The binder covers a patch of neighbouring helices on FliJ, a bacterial flagellar protein, where charged and polar side chains mingle with hydrophobic ones. It is an antibody Fv, made of a heavy and a light variable domain.

Target sequence: MAVPFHLQTLLDYRQLKERQAKQSLASALQRQEAVLVEINRMRAELDCLCRDFVRRQAEGLPAAEIDLYQRNIQLRQHQLHQLEDELQQKKAEVAEARNLLLKISTEKKSVERLRDRHEREQLQRQKRLEGAVLDEIALRNLGEMS

Starting design: VH: EVKLLESGPGLVQPSQTLSLTCTVSGFSLTSYLVSWVRQPPGKGLEWIAAILPGGRIFYNSALKSRLSINRDTSKSQVFLKMNSLQTEDTAIYFCTRDKQLYVFAYWGPGTMVTVSS VL: DIQMTQSPPSLSASLGDKVTITCQASQDVGSYVAWYQQKPGKAPRQLIRYGSYLELGTPSRFSGSGSGRDFSFSISNVASEDIASYYCLQEYFGFTFGAGTKLEIK

Backbone model:
């Protein structure tokens, strides 16, 4: 019936790469979200620890316990800084994945436009062929009436 | 675990047809791109063909007239046939699978094919 | 039929050197060039995709650049573990490897 689109295998390949790039972006976003969740949890825990320290100092803390609170707060502040650095790295990974998806999607759309033009041309050809068949039938019927 | 394993005849005479099988495990052939790649001894890599998840085949145009690629998805096997072998076809033949944006990410160990009288 | 002309076929470098490998495509391939490393007796490994994007786990001393028809790959601060053959690959239409560049350390 219709002539096959000669770049169909290329289009299938570009569609595969686009799906893979979308999956890669989704994975990068999930990793970024996981770090952000951990940051928020660490901030909440640090805030609770700081408030507990203030309360316990007002009640009277031994010097040894004051030192333990201060060391624990300092440790968690350090861990939070490490997580914030990790978040910046995850943001860079997301940006890279997004840029790559854009490039791949653009190249796929270029091939899709060629496929869409091909389909329109095949439809027009089919309409002309059907019109010629109908004209032949009409001419035959007219001749038989005579 | 993703594995690919090539098998073939080892020694073949000129003008004969090469038949290779890639047996895969750990993934579905309908979900990934699988390729054949060869490497003559001491020389570079040459892509032969790829079969897409949907079953369409991408050929190296220089080899296309001599190639036939098929698969049996129920047996997890990809087949390569190459007609009219010559001594220049002597190479290690690899089966490969893609991983996301890596087109040749997983490699089998390769099978040596020697074309000699 | 897209050909990839890779040069040089071999390089000899000292530790810490910067080396550059080039590939020229026979037609415009956009940014659809990858770079592979193959160590002796091992399967090839992709280091760079789409001209310049480092794969996860690729040391930052590796870089790629170019678009269209002219592409380059560089290793800064060459180390002993970089002894390998390097291949460009076009992925624009089909797949074509360059002929390869063998890197040796003096």
């Amino acid at each position: 019936m219709a002539v096959p689109f000669h770049l169909q295998t290329l289009l299938d390949y570009r569609q595969l790469k686009e799906r893979q790039a979308k999956q890669s972006l989704a994975s990068a976003l999930q990793r970024q979200e996981a770090v952000l969740v951990e940051i928020n949890r660490m901030r909440a825990e640090l805030d609770c620890l700081c408030r507990d320290f203030v309360r316990r100092q007002a009640e009277g803390l031994p010097a040894a316990e004051i030192d333990l609170y201060q060391r624990n707060i300092q440790l968690r502040q350090h861990q939070l800084h490490q997580l914030e650095d990790e978040l910046q790295q995850k943001k860079a990974e997301v940006a890279e994945a997004r840029n790559l998806l854009l490039k791949i999607s653009t190249e796929k759309k270029s091939v899709e436009r060629l496929r869409d033009r091909h389909e329109r041309e095949q439809l027009q050809r089919q309409k002309r062929l059907e019109g010629a068949v109908l004209d032949e039938i009409a001419l035959r019927n007219l001749g038989e009436m005579s | 675990e993703v594995k690919l394993l090539e098998s073939g005849p080892g020694l073949v005479q000129p003008s004969q047809t090469l038949s290779l099988t890639c047996t895969v495990s750990g993934f579905s052939l309908t979900s990934y791109l699988v390729s054949w790649v060869r490497q003559p001894p001491g020389k570079g890599l040459e892509w032969i063909a790829a079969i897409l998840p949907g079953g369409r085949i991408f050929y190296n145009s220089a080899l296309k007239s001599r190639l036939s690629i098929n698969r049996d998805t129920s047996k997890s096997q990809v087949f390569l046939k190459m007609n009219s072998l010559q001594t220049e076809d002597t190479a290690i033949y690899f089966c490969t699978r893609d991983k996301q944006l890596y087109v040749f990410a997983y490699w089998g160990p390769g099978t040596m094919v020697t074309v000699s009288s | 039929d897209i050909q990839m002309t890779q040069s040089p076929p071999s390089l000899s470098a000292s530790l810490g050197d910067k080396v550059t490998i080039t590939c020229q495509a026979s037609q415009d391939v956009g940014s659809y060039v990858a770079w592979y490393q193959q160590k002796p007796g091992k399967a090839p490994r992709q280091l760079i995709r789409y001209g310049s994007y480092l794969e996860l786990g690729t040391p930052s001393r590796f870089s790629g650049s170019g678009s269209g028809r002219d592409f380059s790959f560089s290793i800064s601060n060459v180390a002993s573990e970089d002894i390998a053959s390097y291949y460009c690959l076009q992925e624009y239409f089909g797949f074509t490897f360059g002929a390869g560049t063998k890197l040796e350390i003096k």

Every structure and effect here is a computer prediction, untested by experiment. Binder residues carry H: for heavy or L: for light, and target residues have no prefix. Numbering runs sequentially along each chain rather than following an antibody scheme. Each step modifies the current lead, which at first is the starting design.

## Step 1: H:52 and L:53

Next to the current lead, the variant with H:L52K and L:Y53L is predicted to bind far worse. In the lead, H:Leu52 rests against Thr9, Asp12 and Tyr13, while L:Tyr53 lies on Glu96 and Leu100 and hydrogen-bonds to Lys103. Leucine cannot make that bond, and lysine brings charge to a packing site. The variant has no reliable placement, so these explanations are tentative.

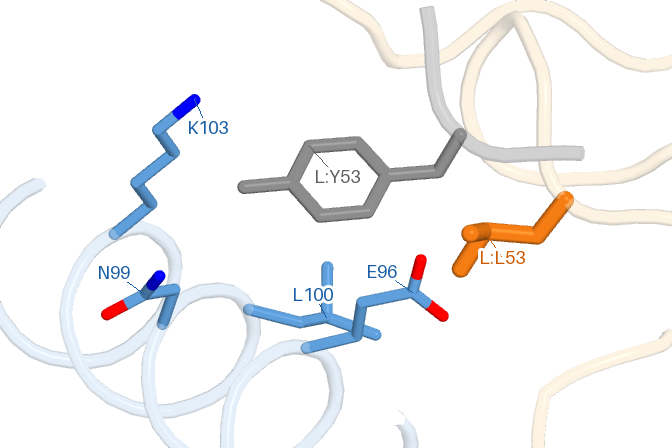
L:Y53L near Glu96, Leu100 and Lys103, with the old side chain gray, the new one orange and target residues blue. In every panel, a dashed line is a polar contact in that particular model; the description keeps to bonds found in a majority of the models.

## Step 2: H:52 and L:95

The predicted outcome of H:L52P with L:F95G is a large loss, with no dependable binding geometry. Both original residues touch Tyr13. Proline constrains the CDR-H2 backbone and glycine removes a ring from CDR-L3, so the pair may undermine the pocket around that tyrosine.

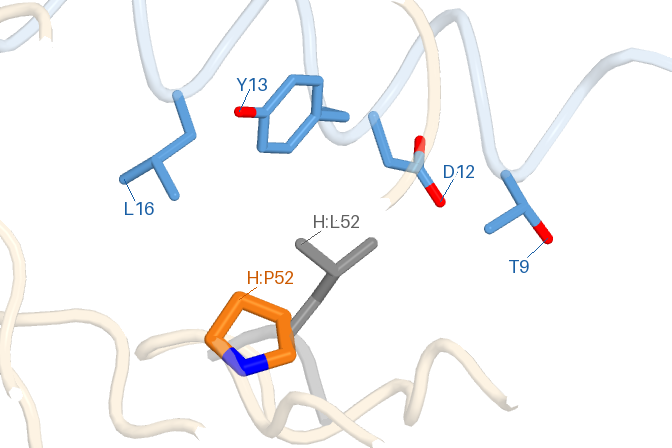
H:L52P beside Thr9, Asp12, Tyr13 and Leu16.

## Step 3: L:32, L:50 and L:91

With L:Y32N, L:Y50L and L:E91I, the modelled bond with the target is far weaker. L:Tyr32 normally meets Glu107, L:Tyr50 covers Leu100 and Ile104, and L:Glu91 only grazes Tyr13. Losing the broad aromatic faces could matter, but no clear arrangement emerges to show which swap is responsible.

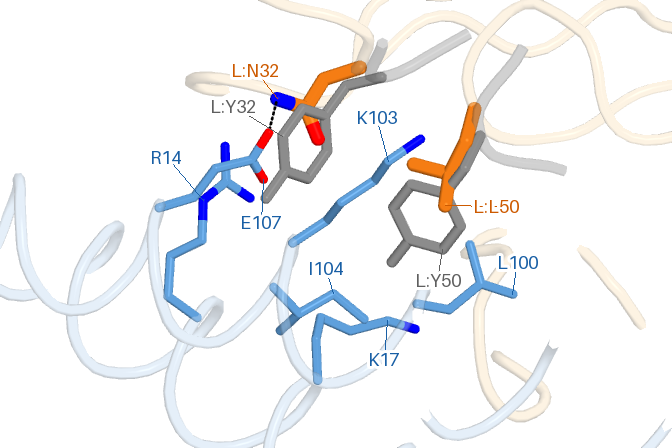
L:Y32N and L:Y50L among Arg14, Lys17, Leu100, Ile104 and Glu107.

## Step 4: H:33 and L:50

Once H:L33P and L:Y50T are made, the binder is expected to grip far more loosely, and its position becomes uncertain. H:Leu33 in CDR-H1 contacts Tyr13 and Leu16. Proline offers less reach there, just as threonine does toward Leu100 and Ile104, so both hydrophobic patches probably lose cover.

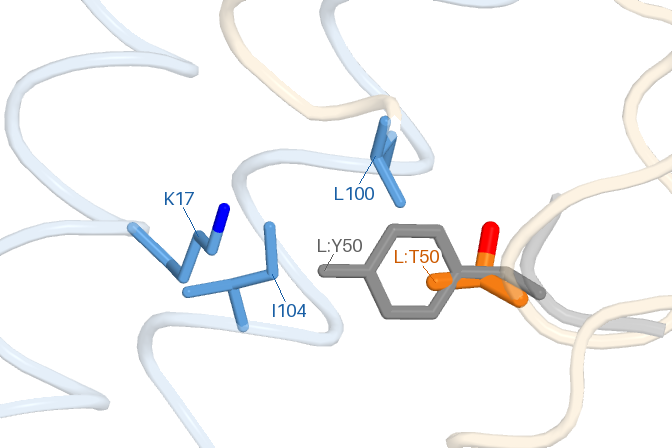
L:Y50T near Lys17, Leu100 and Ile104.

## Step 5: L:32 and L:53

The variant with L:Y32R and L:Y53M is greatly impaired in predicted binding. Arginine might seem a natural partner for Glu107, but Arg14 and Lys17 are nearby and could repel it. Methionine cannot replace the hydroxyl that L:Tyr53 offers Lys103. Without a trustworthy complex, neither idea can be checked.

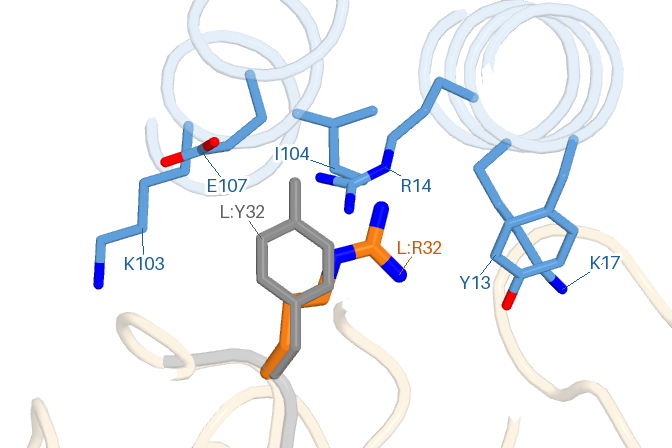
L:Y32R near Arg14, Lys17 and Glu107, with the variant laid onto the earlier design's pose.

## Step 6: H:103 and L:91

For H:V103L with L:E91Y, computed binding goes sharply down, and the binder finds no convincing position. Both original residues merely brush Tyr13, with H:Val103 also skimming Lys17. Such faint contacts do not explain the loss, though larger side chains may crowd the CDR3 loops.

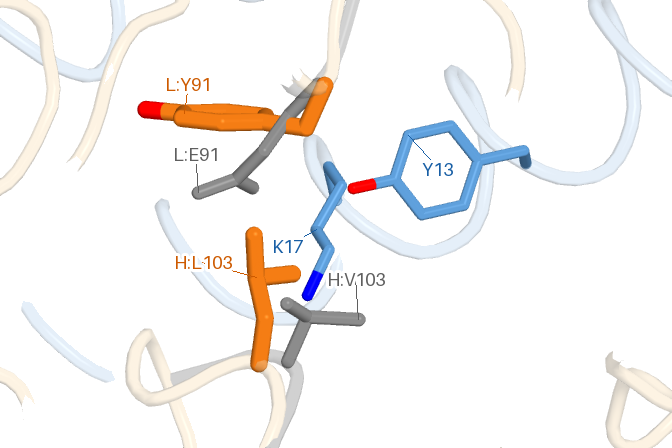
L:E91Y and H:V103L by Tyr13 and Lys17, with the variant superimposed on the earlier design's pose.

## Step 7: H:52 and L:32

Next to the current lead, the variant with H:L52F and L:Y32F is predicted to bind far worse. One swap enlarges the side chain facing Asp12 and Tyr13, and the other removes a hydroxyl near Glu107. No reliable complex results, and the paired test cannot convict either swap individually. The starting design remains the lead.

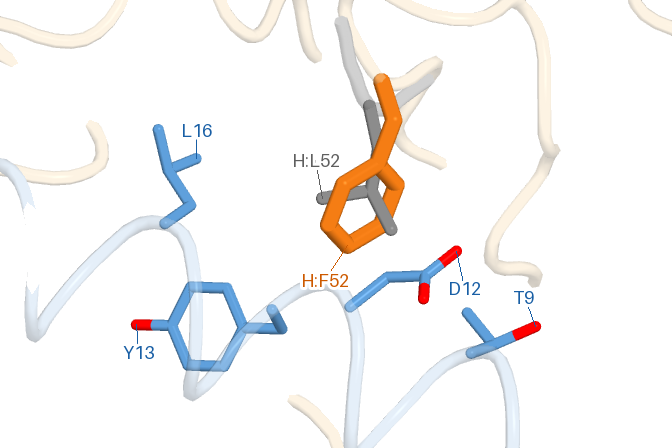
H:L52F near Thr9, Asp12, Tyr13 and Leu16, with the variant overlaid on the earlier design's pose.

## Step 8: H:56, L:91 and L:92

The predicted outcome of H:R56N, L:E91D and L:Y92D is an improvement. L:Asp91 forms a salt bridge with Lys17 and backbone hydrogen bonds with Tyr13 and Lys17, where glutamate hardly engaged. L:Asp92 replaces a backbone hydrogen bond to Arg14 with a salt bridge. Short acidic side chains plausibly suit this basic stretch of helix.

H:Asn56 keeps only a hydrogen bond to Asp12, giving up arginine's salt bridge and its packing on Gln8 and Thr9. Elsewhere, H:Gln100 shifts from Lys17 toward Ser24 and Ser27. All three swaps enter the lead and share the credit.

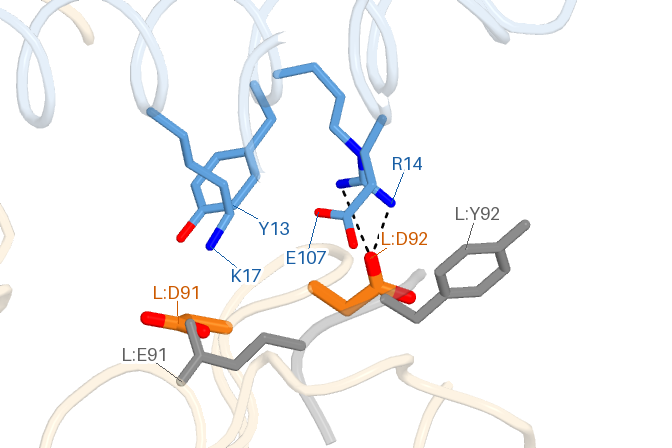
L:Y92D and L:E91D facing Tyr13, Arg14 and Lys17.

## Step 9: H:58, H:101 and L:92

With H:F58H, H:L101T and L:D92Y, the modelled bond is far weaker. The binder relocates: H:His58 meets Arg71, L:Tyr92 meets Asn72, and H:Thr101 skims Glu38, Met42 and Gln79. In the lead, H:Phe58 covers Thr9 and Tyr13, and H:Leu101 spans Gln20, Ala21, Leu100 and Ile104. Making these anchors more polar while dropping the Arg14 salt bridge probably leaves too little to hold the original site.

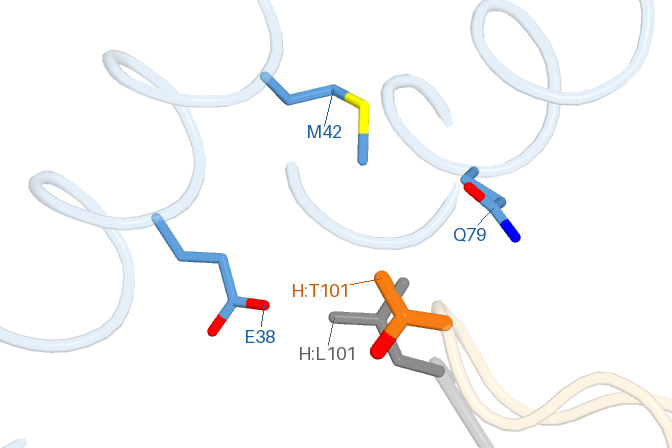
H:L101T near Glu38, Met42 and Gln79, with the old binder laid onto the new pose.

## Step 10: L:30 and L:92

Once L:G30L and L:D92N are made, the binder is expected to grip more tightly. L:Gly30 has no steady contact, whereas leucine extends CDR-L1 onto Glu107. Even a charged residue has carbon atoms to pack against. L:Asn92 holds Arg14 through a hydrogen bond, so that salt bridge appears dispensable. Both swaps carry forward.

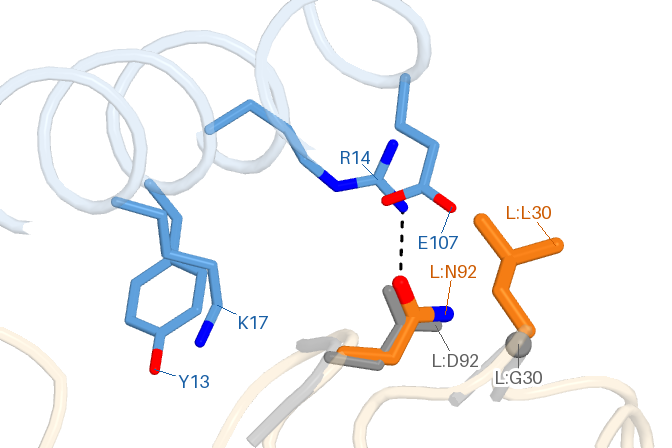
L:D92N and L:G30L near Arg14, Lys17 and Glu107.

## Step 11: H:58 and L:32

The variant with H:F58L and L:Y32F is severely impaired in predicted binding and has no dependable placement. L:Tyr32 in the lead lies against Arg14 and Lys17 and hydrogen-bonds to Glu107, which phenylalanine cannot do. H:Leu58 also lacks the ring that covers Thr9 and Tyr13. Either loss could matter.

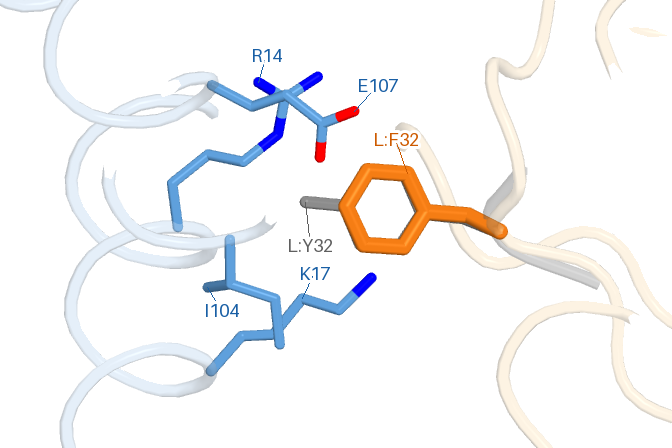
L:Y32F among Arg14, Lys17, Ile104 and Glu107.

## Step 12: H:56 and L:30

For H:N56R with L:L30G, both returns to starting residues, computed binding goes down. H:Arg56 regains its Asp12 salt bridge and its packing on Gln8 and Thr9, while L:Gly30 lets go of Glu107. The leucine's packing may be worth more than the restored bridge, or arginine may carry a cost of its own.

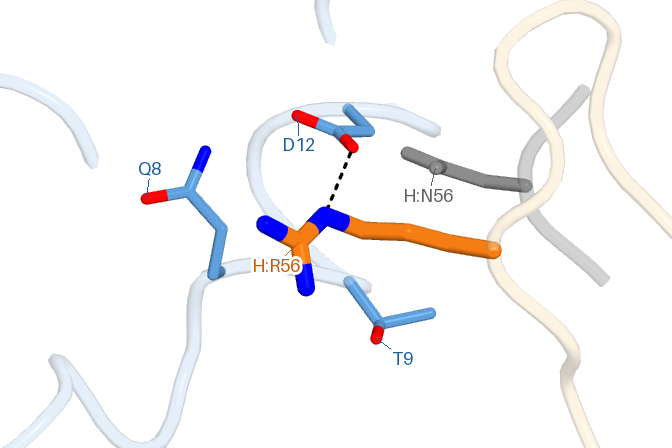
H:N56R beside Gln8, Thr9 and Asp12.

## Step 13: H:52 and H:100

Next to the current lead, the variant with H:L52F and H:Q100E is predicted to bind better. H:Leu52 by now touches only Asp12, and the larger ring adds Tyr13 and Leu16. H:Glu100 keeps glutamine's contacts with Gln23, Ser24 and Ser27 but loses a backbone hydrogen bond to Gln20. Farther away, L:Arg49 gains a salt bridge to Glu96 and L:Tyr50 gains contact with Ile104.

The added aromatic packing is a plausible cause, though not an isolated one. H:L52F also appears in step 7, so that loss probably reflects its partner swap or the earlier background. This variant becomes the lead.

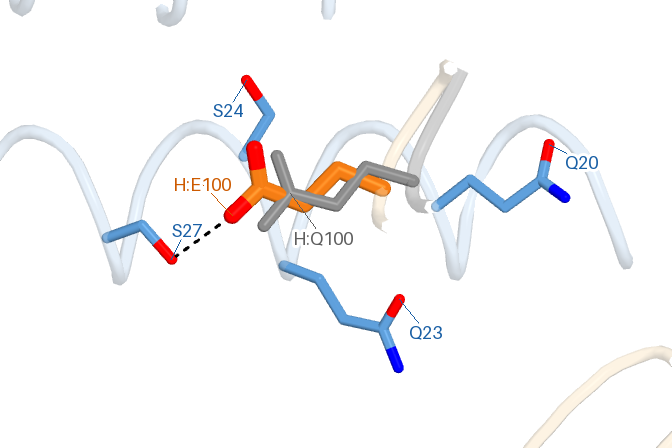
H:Q100E beside Gln20, Gln23, Ser24 and Ser27.

## Step 14: L:53 and L:95

The predicted outcome of L:Y53G with L:F95K is a loss. Glycine gives up Leu100 and the Lys103 hydrogen bond, leaving only a faint touch on Glu96. L:Lys95 hydrogen-bonds to Tyr13 where phenylalanine packed against it. That new polar link apparently cannot make up for the missing rings.

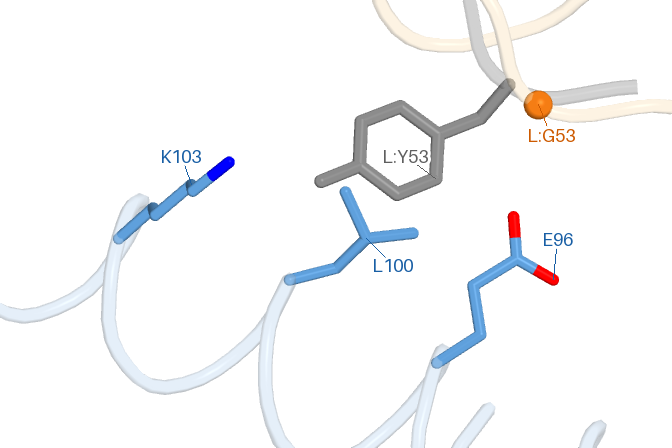
L:Y53G near Glu96, Leu100 and Lys103.

## Step 15: H:52, L:50 and L:93

With H:F52D, L:Y50F and L:F93I, the modelled bond is weaker. H:Asp52 forms a salt bridge with Arg19 but abandons Asp12, Tyr13 and Leu16. L:Phe50 retains Leu100 while losing Lys103, Ile104 and the hydrogen bond to Glu107. L:Ile93 keeps Leu10 and Tyr13 but not Thr9. As in step 12, a new salt bridge does not appear to repay the losses elsewhere.

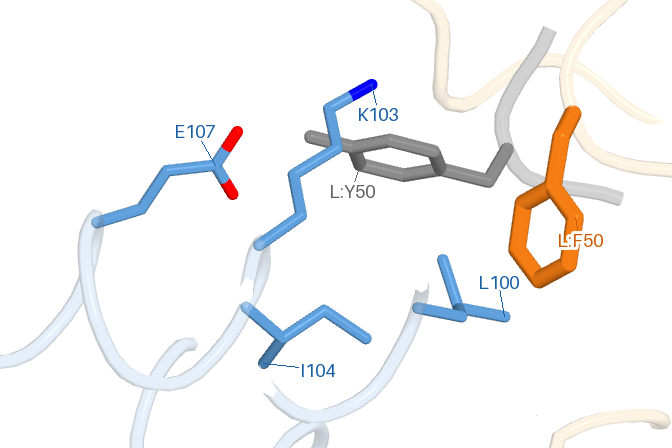
L:Y50F beside Leu100, Lys103, Ile104 and Glu107.

## Step 16: H:53 and H:101

Once H:P53L and H:L101Q are made, the binder is expected to grip far more loosely. H:Leu53 keeps Arg19 but loses proline's contact with Leu16. H:Gln101 retains Ala21 while leaving Gln20, Leu100 and Ile104, and the salt bridge from L:Arg49 to Glu96 disappears. Together with step 9, this suggests that polar side chains fit poorly in the hydrophobic seam between the helices.

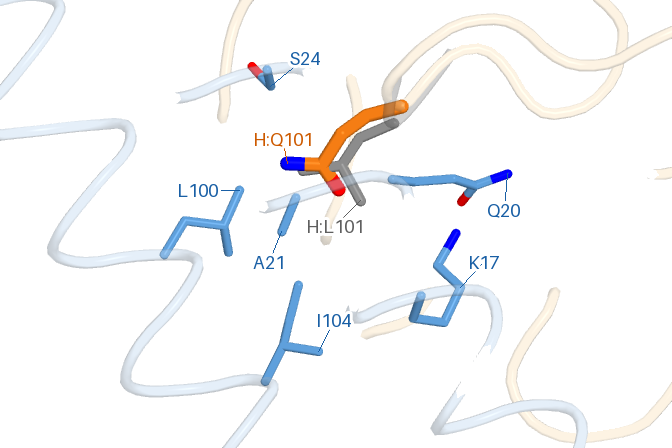
H:L101Q among Gln20, Ala21, Leu100 and Ile104.

## Step 17: L:92 and L:93

The variant with L:N92D and L:F93L is essentially unchanged in predicted binding. L:Asp92 turns the Arg14 hydrogen bond back into a salt bridge, and L:Leu93 covers Thr9, Leu10 and Tyr13 as phenylalanine does. L:Gly94 loses a backbone hydrogen bond to Tyr13. Both positions seem tolerant of these swaps, although opposing effects could cancel. The lead stays as it is.

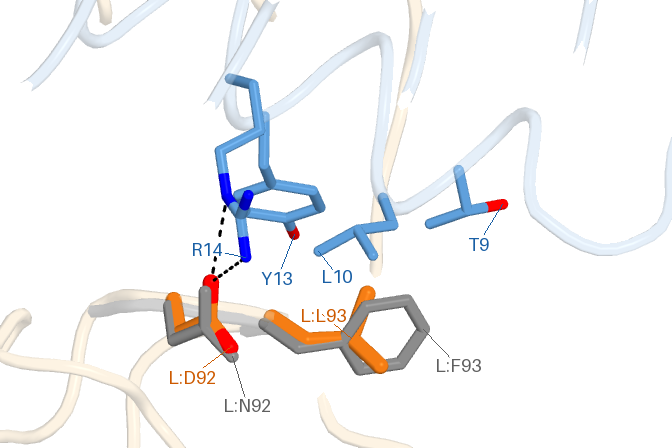
L:F93L and L:N92D facing Thr9, Leu10, Tyr13 and Arg14.

## What the predictions favor

The best design comes from step 13 and differs from the start by H:L52F, H:R56N, H:Q100E, L:G30L, L:E91D and L:Y92N. It is predicted to bind far better than the starting design, with moderate confidence in the modelled interface.

Final design: VH: EVKLLESGPGLVQPSQTLSLTCTVSGFSLTSYLVSWVRQPPGKGLEWIAAIFPGGNIFYNSALKSRLSINRDTSKSQVFLKMNSLQTEDTAIYFCTRDKELYVFAYWGPGTMVTVSS VL: DIQMTQSPPSLSASLGDKVTITCQASQDVLSYVAWYQQKPGKAPRQLIRYGSYLELGTPSRFSGSGSGRDFSFSISNVASEDIASYYCLQDNFGFTFGAGTKLEIK

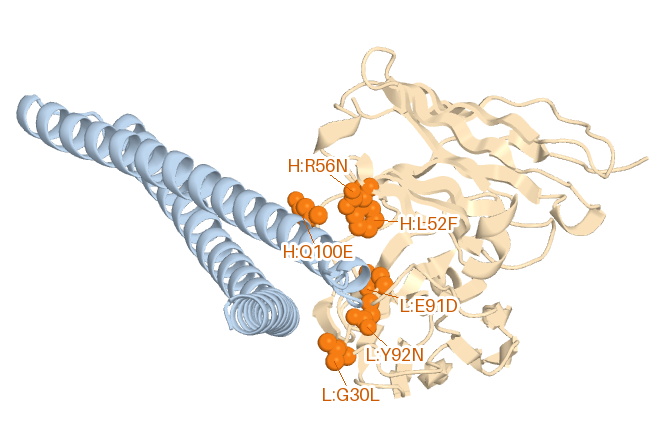
The whole final complex, with the target pale blue, the binder pale orange and side chains that differ from the start as orange spheres.

Because swaps always come in groups, each preference is an inference. Along the stretch from Thr9 to Leu16, the predictions favor hydrophobic cover: phenylalanines at H:52, H:58 and L:95, H:Leu33 and H:Pro53 against Leu16, and phenylalanine or leucine at L:93. H:Leu101 ties Gln20 and Ala21 to Leu100 and Ile104 on the neighbouring helix.

From Glu96 to Glu107, they favor tyrosines at L:32, L:50 and L:53, which combine broad packing with hydrogen bonds to Glu107 or Lys103. L:Leu30 extends that cover, and the framework residue L:Arg49 pairs with Glu96. Short polar side chains suit the basic patch, with aspartate at L:91 for Lys17 and asparagine or aspartate at L:92 for Arg14. H:Asp98 and H:Glu100 add hydrogen bonds to Gln20 and Ser27.

The changes to avoid, on these predictions, are stripping rings or hydroxyls from the light-chain tyrosines, making H:101 polar, putting charge or proline at H:52, placing bulky residues at L:91, and giving up broad packing for a salt bridge.